Mutating a helical minibinder against Salmonella NudI

Target, the nucleoside triphosphatase NudI from Salmonella typhimurium: MRQRTIVCPLIQNDGCYLLCKMADNRGVFPGQWALSGGGVEPGERIEEALRREIREELGEQLILSDITPWTFRDDIRIKTYADGRQEEIYMIYLIFDCVSANRDICINDEFQDYAWVKPEELALYDLNVATRHTLALKGLL

Starting minibinder, 76 residues: NRREEIEAEARAELQNLRQAFDEEGGDAELVLWAHRYDYEDIRDEYVETEEDLRVLDEAMAQMRAEFRAWAARRAQ

Backbone model:
Amino acid sequence: MRQRTIVCPLIQNDGCYLLCKMADNRGVFPGQWALSGGGVEPGERIEEALRREIREELGEQLILSDITPWTFRDDIRIKTYADGRQEEIYMIYLIFDCVSANRDICINDEFQDYAWVKPEELALYDLNVATRHTLALKGLL
Amino acid sequence: NRREEIEAEARAELQNLRQAFDEEGGDAELVLWAHRYDYEDIRDEYVETEEDLRVLDEAMAQMRAEFRAWAARRAQ
């Protein structure tokens, strides 16, 4: 069984939450709004991975003043390859409450836009399904 | 060749998504989300050049569009 661990920062500053708009020409959810995040690499510690993903996707100028583990989810699924081989994949999603000291964002090419969104306005965004579920679980939707 | 291997994995992924749609209650977007990292598996194994990446991105975008169209018809 292979394992894939995903770190996902829910970032807030001054009562607003960061959402990023997926690039139209990439990914599963083009043009939808999402949280940033990505996979932990072999040999990488979880907090190292979280900071690396934030740096890569949101730039080096965003200053995090607090990082707190919040919740996790896991799932096991089966993947079938072109040659008919099957593999079980254990998915682990680690979600962190993050507070930033500033709002300085430099998105990478995975995204086309970003916004700092008031809680009462989050529902107005076209959120991908995972982001919608995460925000609802947090009580923000 | 590498292009053919990438395209074959994208076709296998379409079958993975269709089966998951039937087994998991018919929510196309949830299925796409749950399987989204299969792209990285193909990229890590087969992509060595910018052309390989372009082939992968094109094949996966086409596969996802086909899955969504199929799912929409099946939900009727």

The starting design covers target strands bearing the basic residues Arg2, Arg4, Arg77 and Lys79, along with Ile6 and Tyr93, and reaches a target loop carrying Val28 and Phe29. Binder helix 2 supplies most of the contacts, flanked by helices 1 and 3. All structures here are modeled, and every effect on binding is a prediction drawn from them, not a measurement. Each step is compared with the parent sequence, the best design up to that point.

1. Ala34Arg replaces a helix 2 residue whose backbone hydrogen-bonds to target Arg77. Predicted binding is essentially unchanged, and the parent stays. The arginine keeps that bond, forms a salt bridge with target Asp75 and bonds to the backbone of target Ile76. The cost of immobilizing a long side chain may cancel these gains.

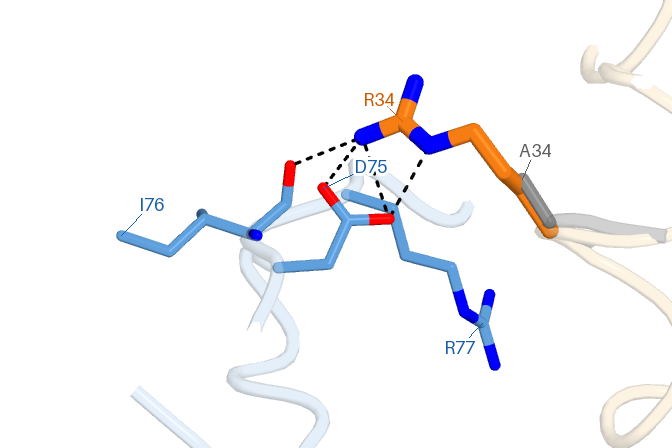
Ala34Arg beside target Asp75, Ile76 and Arg77, with the old side chain gray, the new one orange and target residues blue. Dashes in these pictures mark polar contacts in a single prediction; some don't hold up in repeat predictions, and the text doesn't count them.

2. Ala28Asp and His35Tyr come together in helix 2, where Ala28 has no lasting target contact and His35 rests against target Arg77. The double mutant is predicted to bind more tightly and becomes the parent sequence. Tyr35 keeps the packing and adds a hydrogen bond to the backbone of target Ile78, while Asp28 finds no steady partner. The new bond may help, but either mutation could be responsible.

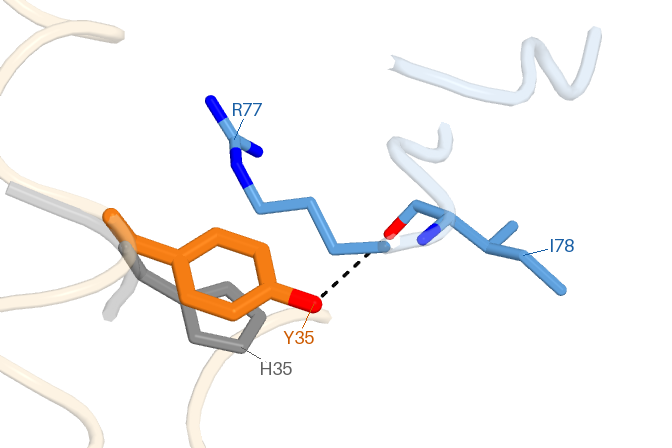
His35Tyr with target Arg77 and Ile78.

3. Ala34Gln alters the alanine whose backbone bonds to target Arg77. It is probably harmful in silico and is dropped. Glutamine preserves that bond and adds one to target Asp75, but binder Trp33 loses its packing against target Arg73, possibly offsetting the gain.

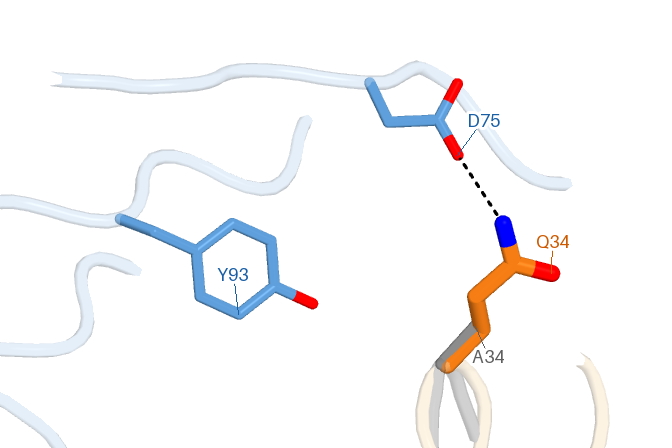
Ala34Gln with target Asp75 and Tyr93.

4. Ala34Asp changes the same position, while Arg68Ile removes a helix 3 side chain that hydrogen-bonds to the backbone of target Val28. Predicted binding is greatly reduced, and neither is kept. The binder shifts, with Asp34 pairing with target Arg73 and Ile68 touching target Asn25. Both original hydrogen bonds disappear, as does the hold of binder Glu9 on target Ala82. Together these losses plausibly outweigh the new contacts.

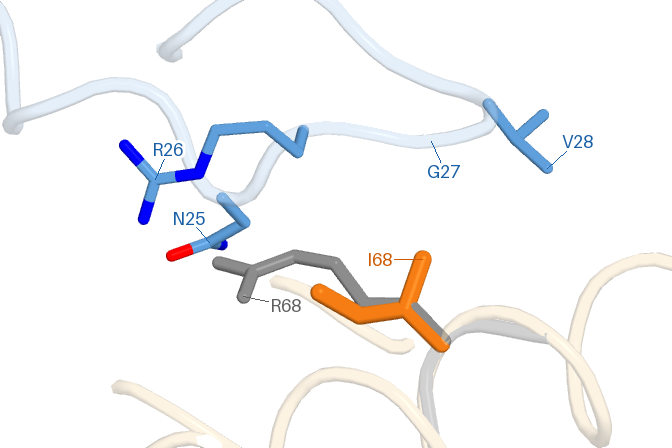
Arg68Ile near target Asn25 through Val28, with the old binder laid onto the new pose.

5. Leu30Glu and Tyr35His both fall in helix 2. Leu30 only grazes target Val129, and Tyr35 contacts target Arg77 and Ile78. The pair is predicted to be harmless but no improvement, so the parent stands. Glu30 remains peripheral, while His35 trades the Ile78 backbone bond for one to Arg77, perhaps an even exchange.

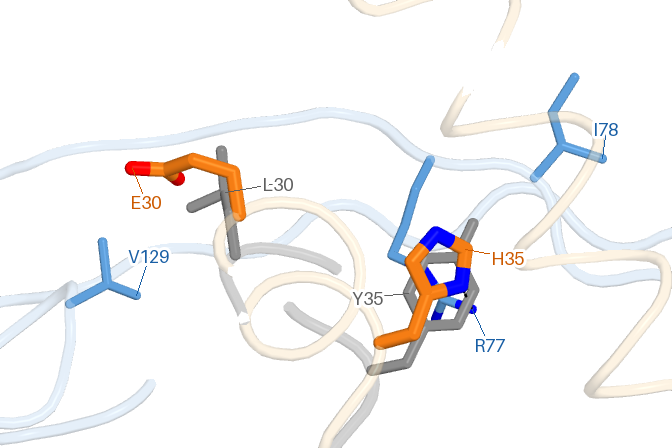
Tyr35His and Leu30Glu with target Arg77, Ile78 and Val129.

6. Ala12Val enlarges a helix 1 residue lying against target Tyr81 and Ala82. The mutant underperforms in silico and is set aside. Valine also reaches target Thr80, but the binder moves, separating its Leu32 from target Val28 and its Trp33 from target Phe29 and Arg73. The branched side chain may be too bulky for the original fit.

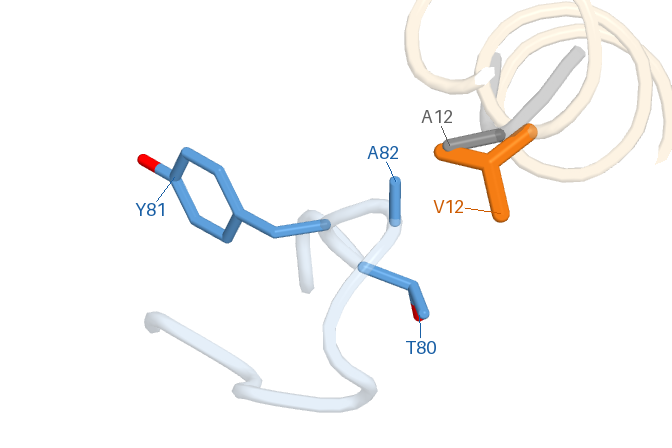
Ala12Val with target Thr80, Tyr81 and Ala82.

7. Tyr35His is now paired with Tyr37Phe. Tyr35 contacts target Arg77 and Ile78, and Tyr37, on the same helix, lies against target Arg4 and Ile6. The combination is computed to be unfavorable and is not retained. Phe37 keeps its packing and adds target Gly38, but His35 hardly reaches Arg77. Unlike in step 5, the histidine makes no replacement hydrogen bond, which may matter, though the lost hydroxyl at position 37 could also contribute.

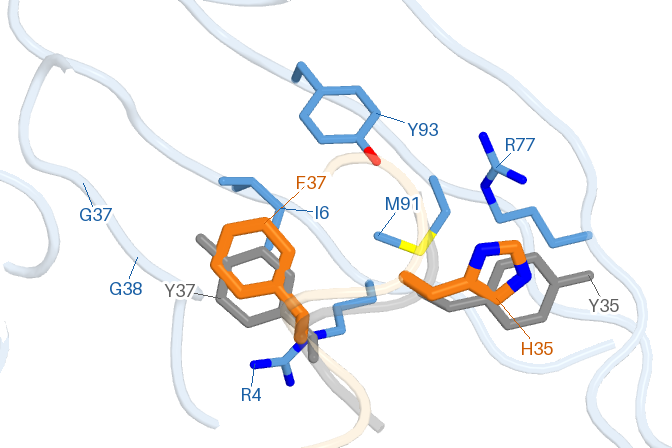
Tyr37Phe and Tyr35His among target residues including Arg4, Ile6, Gly38 and Arg77.

8. Leu32Phe puts an aromatic ring where helix 2 touches target Val28. Predicted binding is improved, and the mutation joins the parent sequence. Phe32 meets target Met22 as the binder settles into a new pose. Binder Asp27 gains a salt bridge with target Arg73, and binder Asp28 now lies against target Phe29 and Asn128, while binder Trp33 leaves Phe29 and Arg73. The benefit may owe as much to this reseating as to the ring's own contact.

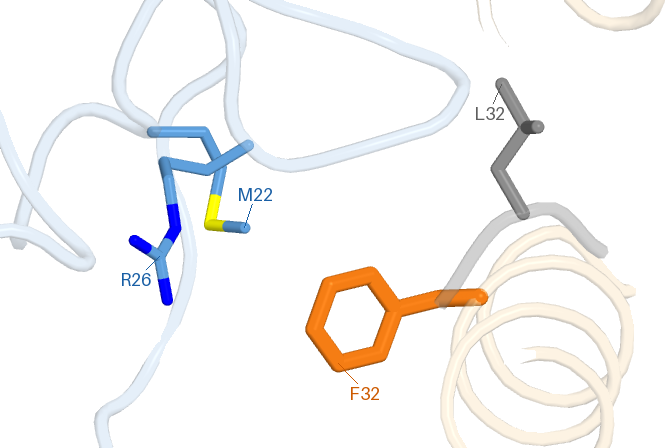
Leu32Phe near target Met22 and Arg26, with the old binder laid onto the new pose.

9. Asp27Gln neutralizes the binder loop residue that pairs with target Arg73. It leaves predicted binding about the same, and Asp27 stays. Gln27 loses the salt bridge and merely brushes target Val129. That ion pair apparently contributes little, perhaps because water competes for both charges.

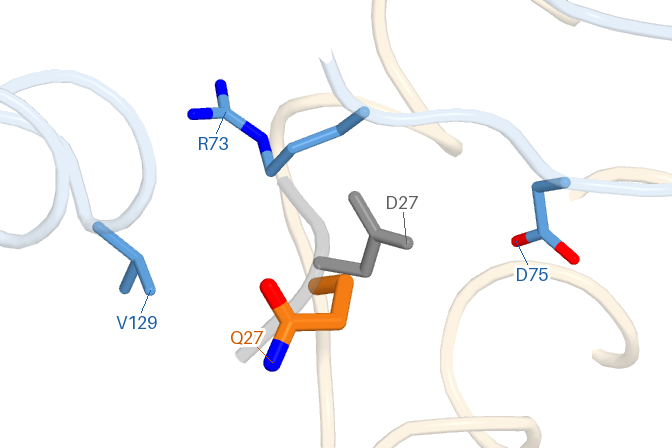
Asp27Gln with target Arg73, Asp75 and Val129.

10. Trp33Phe shrinks the helix 2 ring now nestled against target Ile6, Gly37, Gly38 and Tyr93. This variant is predicted to bind more weakly and is discarded. Phenylalanine retains Ile6 and Tyr93 and reaches target Cys8, but loses both glycines. Glycine leaves the backbone accessible, and the broad indole probably covers that surface better.

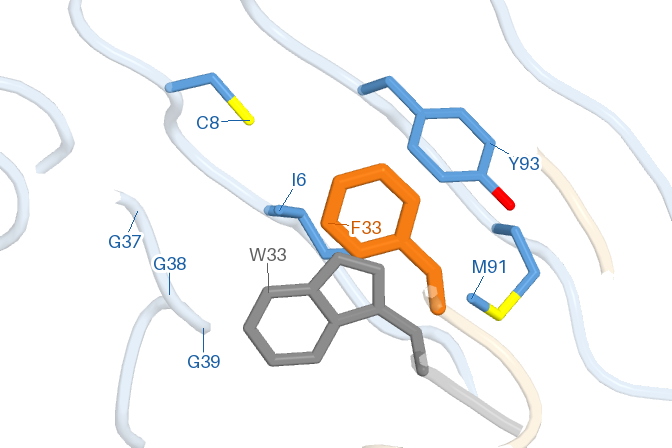
Trp33Phe among target residues including Ile6, Cys8, Gly37, Gly38 and Tyr93.

11. Glu23Gln changes a helix 1 carboxylate sitting close to target Asp75. The mutant outperforms the parent in silico and replaces it. Gln23 hydrogen-bonds to Asp75 and to the backbone of target Ile76. An amide of nearly the same size likely turns charge repulsion into attraction, since it is neutral and can donate hydrogen bonds.

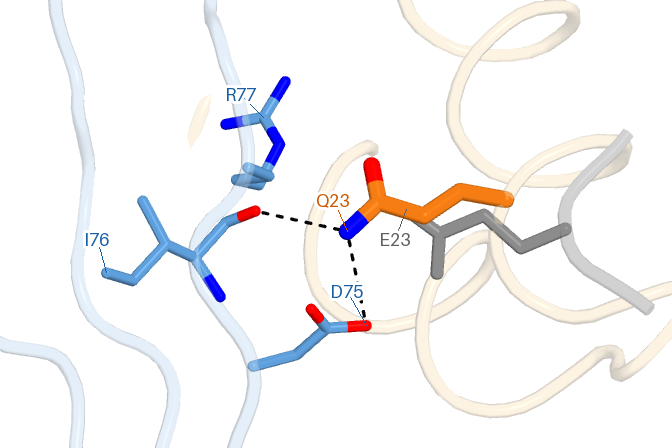
Glu23Gln with target Asp75, Ile76 and Arg77.

12. Asp28Tyr replaces a residue that now touches target Phe29, Asn128 and Val129 and hydrogen-bonds to the backbone of target Val129 and Ala130. The mutation is predicted to be harmful, so Asp28 remains. Tyrosine still contacts Phe29 and Val129 but makes neither bond. Aspartate probably caps the start of this target helix by accepting bonds from exposed backbone NH groups, a job ill suited to a large ring.

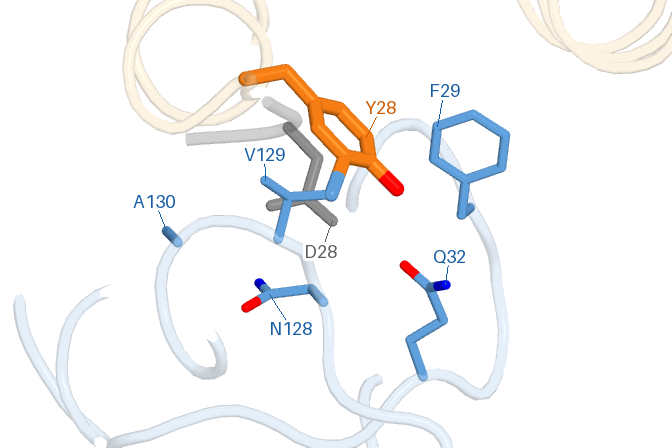
Asp28Tyr with target Phe29, Gln32, Asn128, Val129 and Ala130.

13. Asn16Gln accompanies Asp28Leu. Asn16, in helix 1, rests on target Lys79 and Thr80 and bonds to the Thr80 backbone, while Asp28 holds the target helix as above. Predicted binding is sharply reduced, and both are dropped. Gln16 keeps the old contacts and adds a bond to target Arg77, whereas Leu28 touches only target Val129. Losing the backbone bonds is a likely cause, as in step 12, but Gln16 may share the blame.

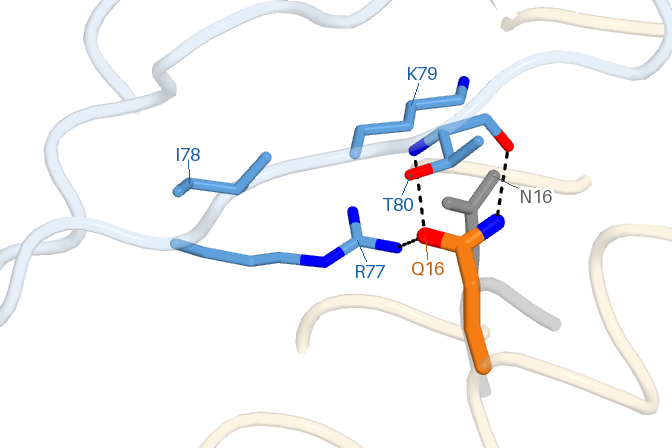
Asn16Gln with target Arg77, Ile78, Lys79 and Thr80.

14. Asn16Gln, at the contact with target Lys79 and Thr80, is combined with Arg64Ser in helix 3, where Arg64 skims target Gly27 and Val28. The pair is computed to be strongly unfavorable, and the parent stands. Gln16 again bonds to target Arg77, and Ser64 bonds to the Gly27 and Val28 backbone, gains that do not explain the result. Both Gln16 variants lose the bond from binder Gln23 to target Ile76, hinting that the longer side chain disturbs helix 1, though it is never tested alone.

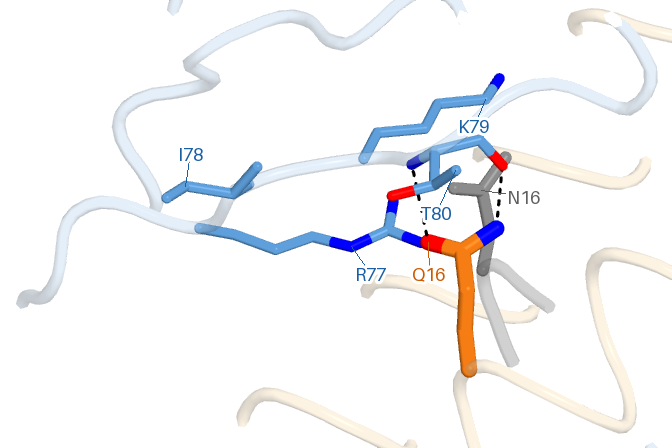
Asn16Gln, in the variant with Arg64Ser, beside target Arg77 through Thr80.

The best design, from step 11, carries Glu23Gln, Ala28Asp, Leu32Phe and His35Tyr. It has a confidently modeled interface and is predicted to bind far more tightly than the start.

Final sequence: NRREEIEAEARAELQNLRQAFDQEGGDDELVFWAYRYDYEDIRDEYVETEEDLRVLDEAMAQMRAEFRAWAARRAQ

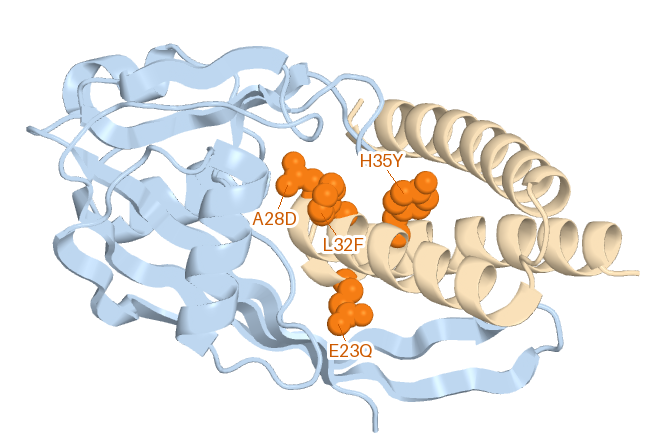
The final complex, with the target pale blue, the binder pale orange and side chains that differ from the start as orange spheres.

Against NudI, the predictions favor an interface carried by binder helix 2. They prefer a broad tryptophan at position 33, over target Ile6, Gly37, Gly38 and Tyr93, and a short hydrogen-bond acceptor, aspartate, at 28, facing the backbone of target Val129 and Ala130. Phenylalanine is preferred to leucine at 32, and in the final model it lies with binder Tyr35 against the target loop around Gly27. On helix 1, a neutral amide at 23 suits target Asp75 better than an acid does. Binder Asp38 and Asp41 pair with the target's basic strand region in both the starting and final models, although neither is varied.

The predictions argue against enlarging binder Ala12 to valine, shrinking Trp33 or putting a bulky hydrophobic residue at 28. Paired mutations also suggest caution about changing binder Asn16, Tyr37 or Arg68. Extra polar contacts from position 34 bring no predicted gain, so a new bond is best judged by what happens to the rest of the interface.